The target is a secreted protein from Enterobacteriaceae.

Target sequence: MTLRDPVLLTPLLMMFAFSVHGEPPLPQDVQHFLSNAEMCQHLAGEWDSSLPEEDKKDIEKGINTWCPPAKKALPGLREKYKQNKEIIKKLSEYDF

Starting antibody Fv, numbered sequentially along each chain: VH: QVQLVQSGAEVKKPGASVKVSCKAFGYTFTSHNIHWVRQAPGQGLEWVGWINPNSGRTNYAQKFQGRVTMTRDTSISTAYMELSRLRSDDTAVYYCARLLDPYDFLGDGAYWGQGTMVTVSS VL: DIQMTQSPSSVSASVGDRVTIACRASQSIYSFLNWYQQRPGKAPQLLIYAAVRLQSGVPSRFSGSGSGTDFTLTINSLQPEDFATYYCQQYGKDPYTFGGGTKLEIK

In silico complex, binder last:
Amino acid sequence: MTLRDPVLLTPLLMMFAFSVHGEPPLPQDVQHFLSNAEMCQHLAGEWDSSLPEEDKKDIEKGINTWCPPAKKALPGLREKYKQNKEIIKKLSEYDF
Amino acid sequence: QVQLVQSGAEVKKPGASVKVSCKAFGYTFTSHNIHWVRQAPGQGLEWVGWINPNSGRTNYAQKFQGRVTMTRDTSISTAYMELSRLRSDDTAVYYCARLLDPYDFLGDGAYWGQGTMVTVSS
Amino acid sequence: DIQMTQSPSSVSASVGDRVTIACRASQSIYSFLNWYQQRPGKAPQLLIYAAVRLQSGVPSRFSGSGSGTDFTLTINSLQPEDFATYYCQQYGKDPYTFGGGTKLEIK
Repeated sequence: MTLRDPVLLTPLLMMFAFSVHGEPPLPQDVQHFLSNAEMCQHLAGEWDSSLPEEDKKDIEKGINTWCPPAKKALPGLREKYKQNKEIIKKLSEYDF
Repeated sequence: QVQLVQSGAEVKKPGASVKVSCKAFGYTFTSHNIHWVRQAPGQGLEWVGWINPNSGRTNYAQKFQGRVTMTRDTSISTAYMELSRLRSDDTAVYYCARLLDPYDFLGDGAYWGQGTMVTVSS
Repeated sequence: DIQMTQSPSSVSASVGDRVTIACRASQSIYSFLNWYQQRPGKAPQLLIYAAVRLQSGVPSRFSGSGSGTDFTLTINSLQPEDFATYYCQQYGKDPYTFGGGTKLEIK
């Protein structure tokens, strides 16, 4: 008895249902810092001397909102988490 | 302290216009944009646009462009939203709100009017 | 427009439970995200702003986390007054857009 069709046997795929996990949540004080620092960096990158005055004022207001808290918090967070390599790596992305 | 008080419910026929008012209390009216957001019965929230009360500048969601007009009267701290050529799917609660923006959040919060039910029926 | 996808659409839980609600943006909104609570027949009320910051007067059992595109609202030790619909909302770019909502039902 001969098989007429070449049938590719697909290996049995064992499908594990992995829940999609983001990375574990960072400590809340680190999350507040990263939120402020990310928005600070974004707004500073949008500022341009050639923009209309109203737009420059809005961006400057945003910079004054988000940047000072990040700058103030960074040294304390570096000290608090100095033994946590992953947190220190994330904090090192900012030089205020 | 901060309060937004809206005009009362409206019943309209298709093709008509409606104008909803929003009177602001407890802050300098010209210091923050006024947003308009609607919610059809049993549905989610949909942004309509904003007005800058100081300059009169507006920005409307594309869906409403050409049918919505937002105005204000700074002498009575009141914003208005007028929606024309009403259809039955414009039936919703219409809110005015002082919402956060990327440039000015300062912890003042978000403040919503009580809502104005607009019913469009033949 | 930035689409906000919220899950689950509804959840049923008991008093004292911990509940999480997810919100995903179709592109980065940095941390320009709010969470609102809306009780039946009432206007929405701000709970969390800037993704992670608790609004004044909001109980500390509410917290927000995330940045970029993936965000979470957490309610620790659920109370009877917490049954409501919860919305995420981005405010980084016009038009402001809302998630579809999550109805929280208390058993």

All structures and binding effects here are predicted by computation rather than measured.

The first variant carries heavy Y103->N, heavy L106->Y and light F32->Y. Heavy Y103 rests on target L43, D58 and I59, heavy L106 grazes target T65, and light F32 covers target M39 and W66. Predicted affinity worsens. No reliable pose emerges, perhaps because asparagine cannot replace a broad aromatic surface, and the starting design remains the parent sequence.

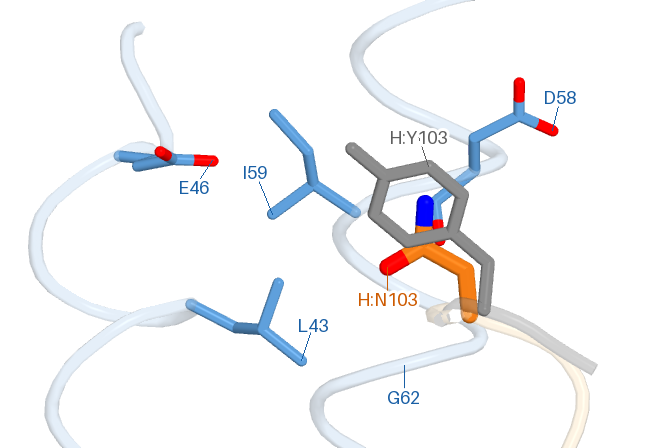
Heavy Y103->N is overlaid on the parent's pose, with the old side chain gray, the new one orange and target L43, D58 and I59 blue. Throughout, dashed lines are the polar contacts of just the one model drawn; only those that persist from model to model count as bonds in the text.

Next come heavy D104->E, heavy F105->L and light R53->F. The old residues respectively form a salt bridge with target K61, lean on T65, and brush H32 and N36. With these changes, the binder is predicted to bind more tightly, and it becomes the parent sequence. Both heavy positions keep their partners, while light F53 settles against target H32 and S35. A flat ring may suit this helical surface better than flexible arginine, although its effect is not isolated.

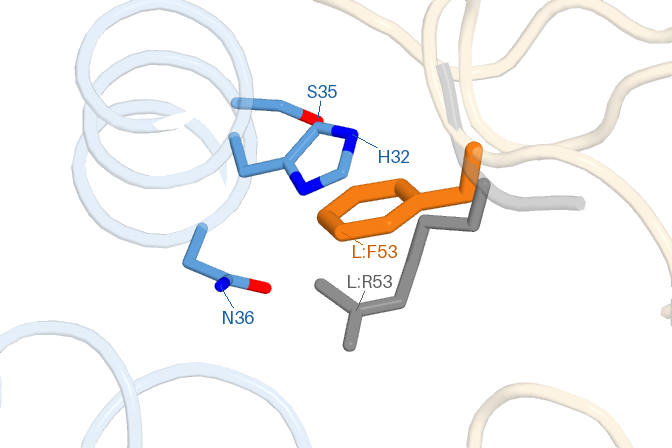
Light R53->F is shown with target H32, S35 and N36.

Heavy N54->S, heavy Y103->L and light F53->H alter a residue with no stable contact and the rings lying on target I59 and H32. The prediction is a large loss of binding. The variant cannot be placed reliably, so lost packing from the smaller side chains is only a possible cause.

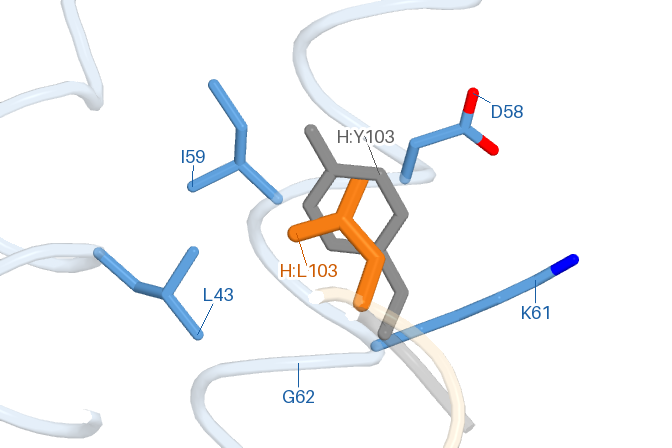
Heavy Y103->L appears beside target L43, D58 and I59.

Heavy N54->D and light G92->D, at positions lacking steady contacts, accompany heavy P102->R, where proline's backbone hydrogen-bonds to target W66. The combination is a predicted gain for binding and becomes the parent sequence. Heavy R102 keeps that bond, adding a hydrogen bond to target H42 and a salt bridge to target E46. Light D92 grazes target H42, and heavy D54 remains unengaged. Arginine's reach and charge plausibly help, though the credit belongs to the set.

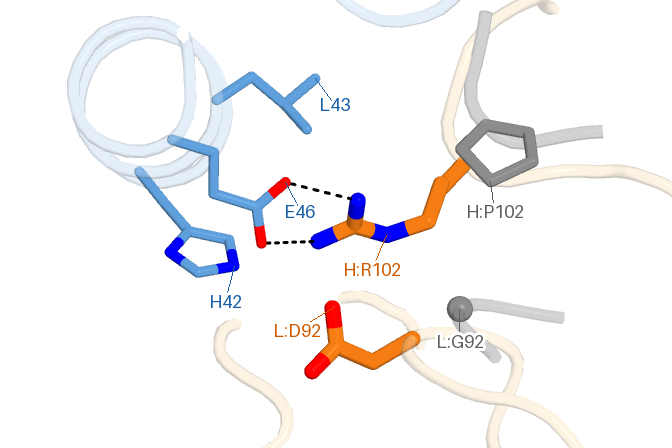
Heavy P102->R and light G92->D are drawn with target H42, L43 and E46.

Heavy Y103->I, heavy E104->Q and light Y91->I replace the ring on the target helix around I59, the partner of target K61, and a residue skimming target W66. This sequence is predicted to bind more loosely. Heavy I103 retains only target D58, heavy Q104 scarcely reaches target K61, and light I91 makes no lasting contact. Reduced packing and the missing charge pair probably contribute.

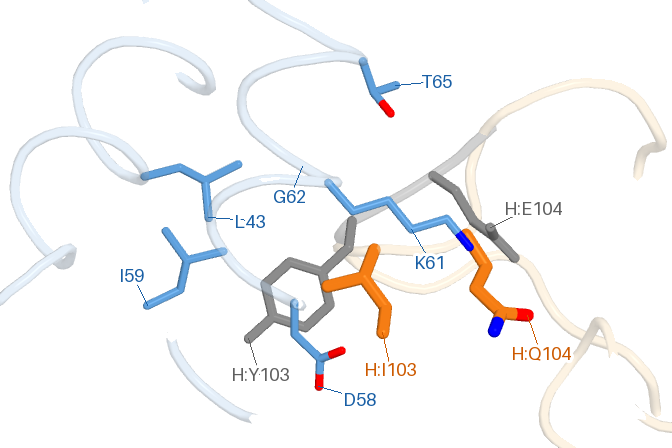
Heavy Y103->I and heavy E104->Q are shown with target D58, I59 and K61.

The same positions change in heavy Y103->K, heavy E104->Y and light Y91->I, while light Y30->Q replaces a ring against target E38 and H42. This variant is expected to fall far short of the parent sequence. The pose moves, heavy K103 merely brushes target D58, and light Q30 keeps only target E38. Neither heavy Y104 nor light I91 engages, suggesting that several anchors fail together.

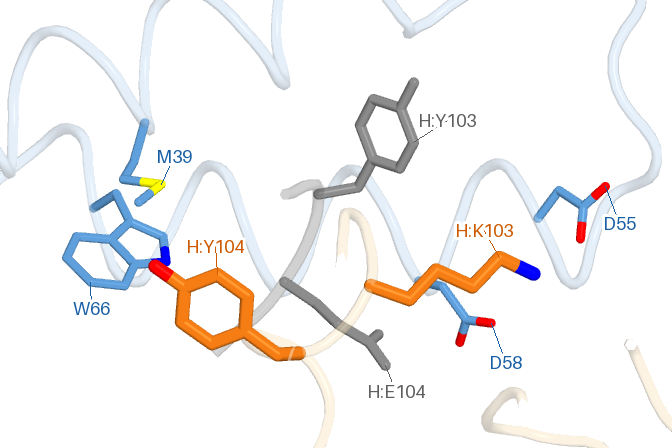
Heavy Y103->K and heavy E104->Y appear with target D55, D58 and W66, the parent overlaid on the variant's pose.

Heavy R57->S and heavy R102->Y replace arginines paired with target E54 and E46, and light F53->S replaces the ring on target H32 and S35. Computed affinity worsens sharply. No dependable pose is found, but removing positive charges opposite acidic residues is a reasonable suspect, as is the lost ring.

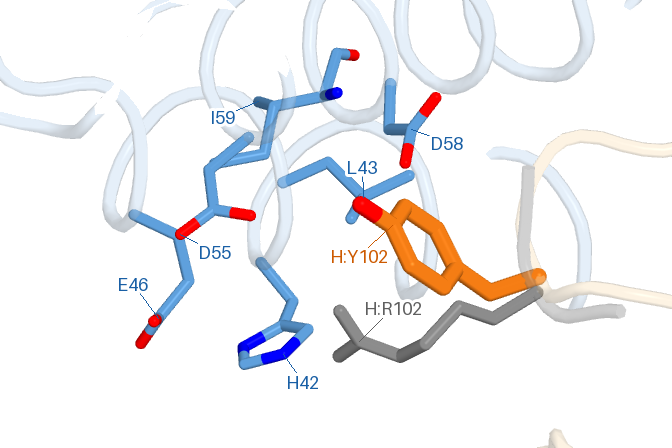
Heavy R102->Y is drawn with target H42, L43 and E46.

Heavy Y103->F removes a hydroxyl from the ring on target I59, and light Y91->V shrinks a neighbor of target W66. Alongside them, light S31->E replaces a serine hydrogen-bonded to target E38. With these changes, the modelled binder holds much less tightly. In a shifted pose, heavy F103 preserves most of its packing, but light E31 sits near target E38, which light Y30 no longer touches. Repulsion between the glutamates is a likely contributor.

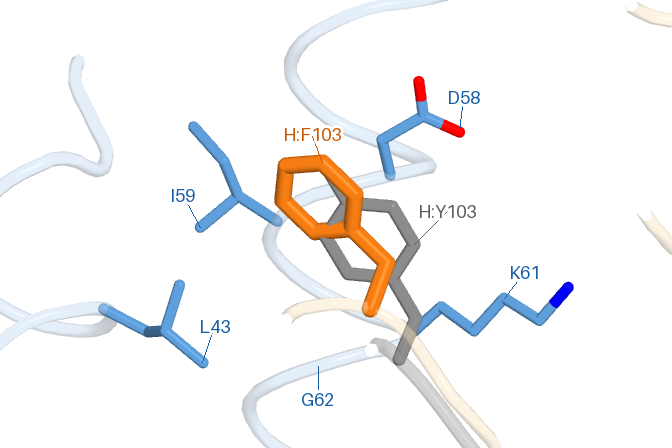
Heavy Y103->F is shown with target L43, D58, I59 and G62.

Light S31->E is next combined with light F53->L and light D92->Y, at positions facing target E38, H32 and H42 respectively. The computed verdict is a large loss of binding. Without a trustworthy pose the cause is uncertain, although the same charge repulsion would fit.

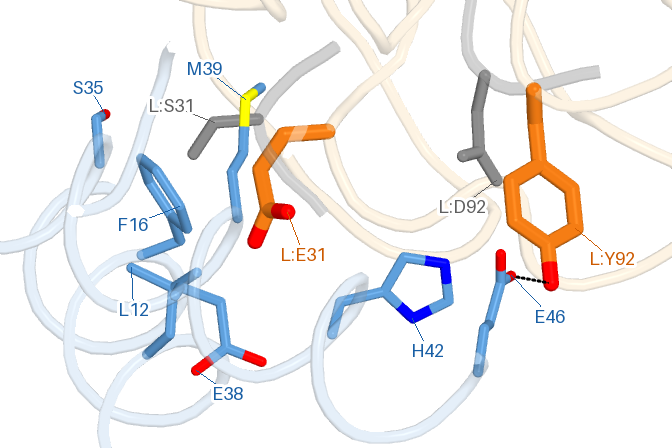
Light S31->E and light D92->Y appear with target S35, E38 and H42.

Heavy R102->P, light F53->R and light D92->G restore starting residues opposite target E46, H32 and H42, while light Y91->F alters a marginal contact with target W66. The set is a large predicted loss for binding. Light R53 finds target N36 and W66, but light F91 and G92 have no steady partners, and heavy P102 keeps only its backbone bond. This supports a role for the side chain of heavy R102 without isolating it.

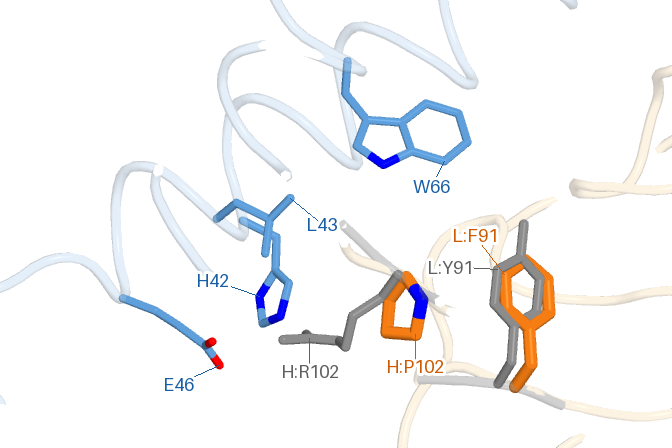
Heavy R102->P and light Y91->F are drawn with target H42, E46 and W66.

Another variant combines heavy N52->H, at a noncontacting position, with heavy E104->S, light Y30->L and light V52->H. The latter three old residues engage target K61, E38 with H42, and Q31 with H32. This sequence is predicted to bind far more loosely. As the pose shifts, heavy H52 and S104 only graze the target, light L30 keeps just target H42, and light H52 keeps just target Q31. Its new hydrogen bond to that glutamine apparently cannot offset the losses.

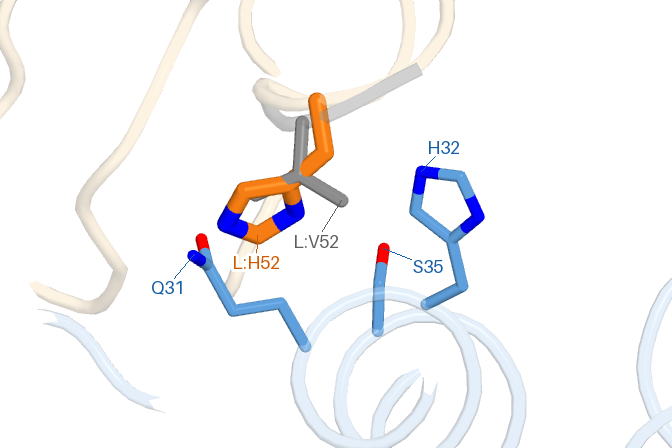
Light V52->H is shown with target Q31, H32 and S35.

Heavy E104->G and light Y30->L again replace partners of target K61 and H42, joined by heavy L105->F, where leucine lies on target T65 and W66. This variant is expected to bind far more weakly than the parent sequence. The binder moves, and heavy F105 now meets target K61. Light L30 still packs but cannot supply tyrosine's hydrogen bond, and glycine cannot form a salt bridge, so lost polar interactions may matter.

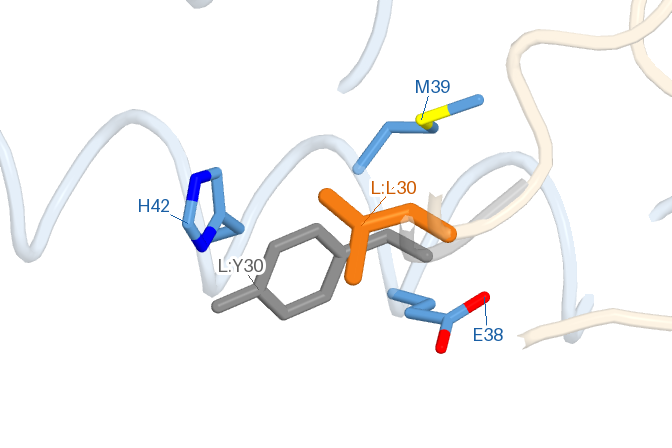
Light Y30->L appears with target E38, M39 and H42.

Heavy Y103->W, light Y30->T and light V52->E change residues resting on target I59, H42 and H32 respectively. Predicted affinity drops steeply. No convincing pose remains to explain why, though tryptophan may be too bulky for its site and threonine too short.

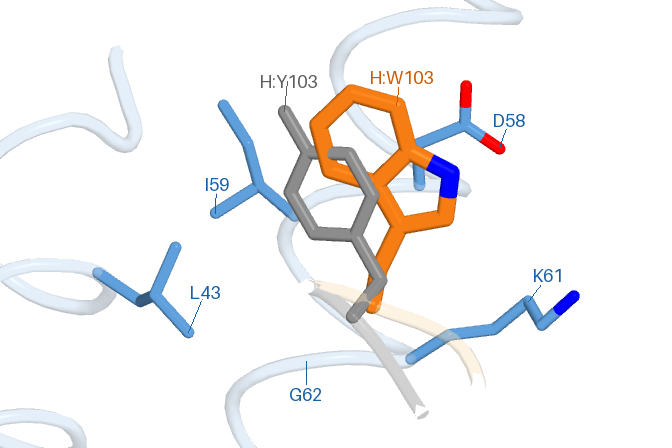
Heavy Y103->W is drawn with target L43, D58 and I59.

Heavy N33->G, heavy L100->P, light I29->V and light D94->N all affect loop residues without persistent target contacts. With these changes, the binder is predicted to hold more tightly, and it becomes the parent sequence. The new residues make no steady contacts either. Elsewhere, heavy R57 packs against target E54 and pairs with target D55, while light F32 takes over target L43 from heavy Y103. Subtle loop reshaping is possible, but direct contacts do not identify the cause.

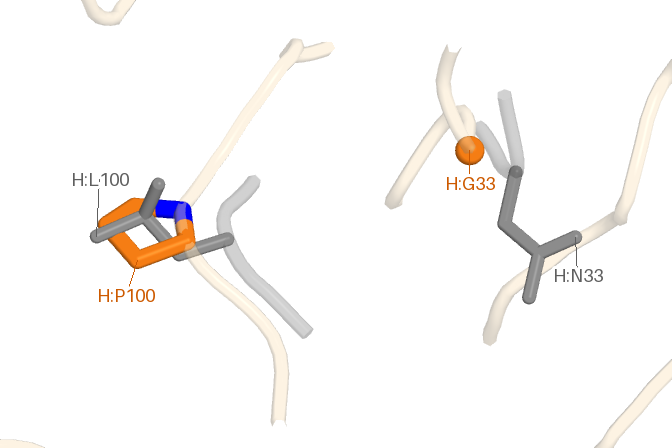
Heavy N33->G and heavy L100->P are shown, with no target residue close enough to draw.

Heavy R102->K, heavy E104->L and light S31->T replace the polar partners of target E46, K61 and E38. The prediction is a large loss of binding. Heavy K102 keeps the salt bridge but not the bond to target H42, heavy L104 leaves target K61, and light T31 hydrogen-bonds to target S35 instead. The missing acid may be costly, and lysine may not fully replace arginine's branched hydrogen-bonding group.

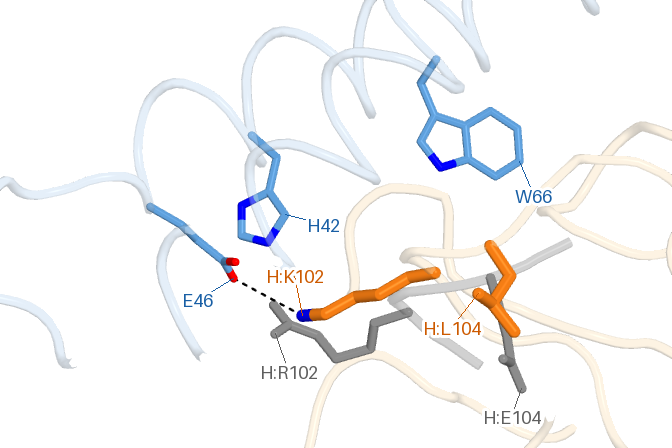
Heavy R102->K and heavy E104->L appear with target H42, E46 and W66, the parent overlaid on the variant's pose.

Heavy R102->P, heavy E104->D, heavy L105->P and light F53->R alter contacts with target E46, K61, T65 and H32 respectively. Together they are a large predicted loss for binding. Heavy D104 retains its salt bridge and light R53 hydrogen-bonds to target H32 and N36, but both prolines make only glancing contact. They probably remove useful side chains while also constraining the loop.

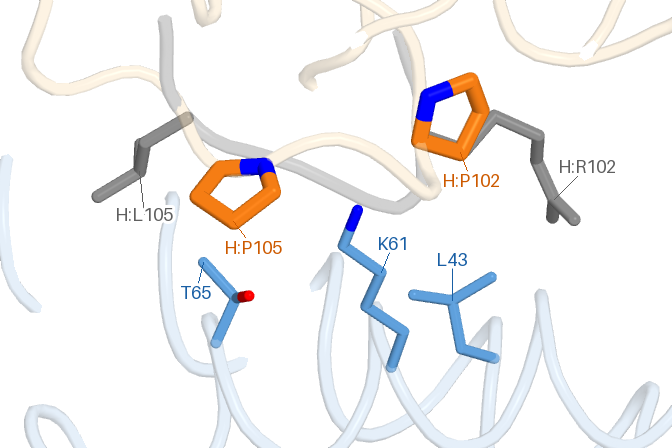
Heavy R102->P and heavy L105->P are drawn with target L43, K61 and T65, the parent overlaid on the variant's pose.

Heavy Y103->L, heavy L105->S and light V52->Q replace side chains lying against target I59, W66 and H32 respectively. This sequence is computed to bind much more loosely. Its placement is uncertain, so reduced nonpolar packing is a tentative explanation.

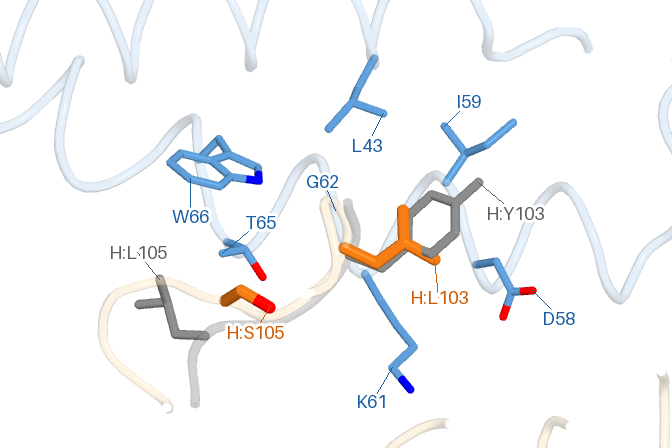
Heavy Y103->L and heavy L105->S are shown with target I59, T65 and W66.

Heavy R57->K, heavy Y103->L and heavy L105->W change the partners of target D55, I59 and W66. This variant is expected to fall well short of the parent sequence in binding. Heavy K57 and W105 preserve their predecessors' contacts, but heavy L103 loses target I59, K61 and G62, and heavy R102 loses its bond to target H42. The absent tyrosine is the likeliest cause, consistent with the other leucine variants at that position.

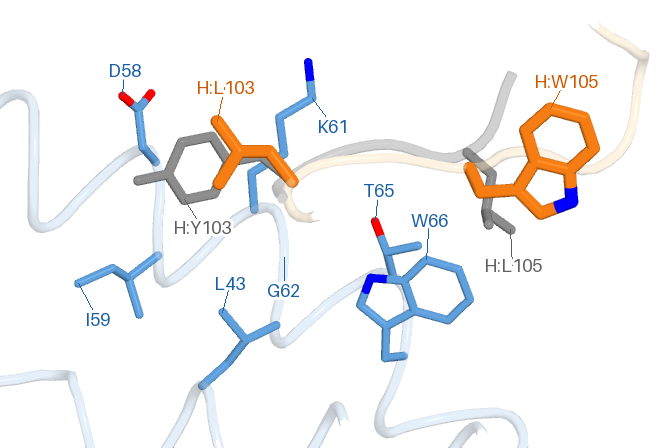
Heavy Y103->L and heavy L105->W appear with target D58, I59, T65 and W66.

The best design carries heavy N33->G, N54->D, L100->P, P102->R, D104->E and F105->L, together with light I29->V, R53->F, G92->D and D94->N. It has a confidently modelled interface and is predicted to bind far better than the start.

Final sequence: VH: QVQLVQSGAEVKKPGASVKVSCKAFGYTFTSHGIHWVRQAPGQGLEWVGWINPDSGRTNYAQKFQGRVTMTRDTSISTAYMELSRLRSDDTAVYYCARLPDRYELLGDGAYWGQGTMVTVSS VL: DIQMTQSPSSVSASVGDRVTIACRASQSVYSFLNWYQQRPGKAPQLLIYAAVFLQSGVPSRFSGSGSGTDFTLTINSLQPEDFATYYCQQYDKNPYTFGGGTKLEIK

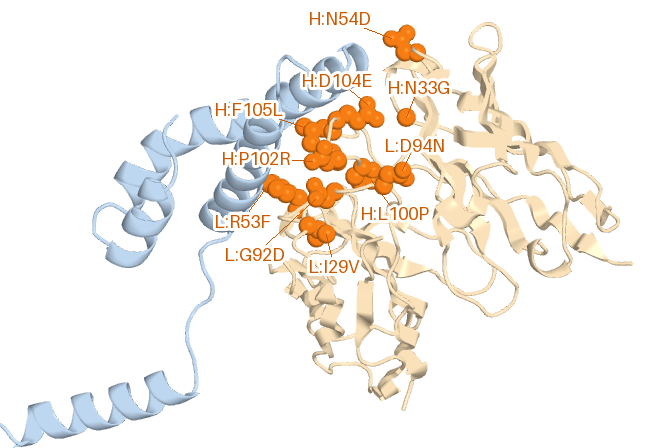
The final complex shows the target in pale blue, the binder in pale orange and the changed side chains as orange spheres.

The predictions favor a binder that grips the target's helices through heavy positions 102 to 105. Arginine at heavy 102 reaches both target H42 and E46, and tyrosine at heavy 103 lies across target D58, I59, K61 and G62. An acid at heavy 104 pairs with target K61, while leucine at heavy 105 covers target T65 and W66. Heavy R57 adds positive charge beside target E54 and D55.

On the light chain, the favored pattern is aromatic rings interspersed with small residues. Light Y30 meets target E38 and H42, light F32 covers target M39, L43 and W66, and light F53 rests on target H32 and N36. Light S31, A50 and V52 fit close to the helix and supply hydrogen bonds.

The predictions argue against an acid at light 31, a neutral residue at heavy 104, or giving up heavy R102, light Y30 or light F53. Every variant replacing heavy Y103 also fares worse, even with another aromatic residue. Because the changes always come in groups, these preferences are inferences from recurring patterns.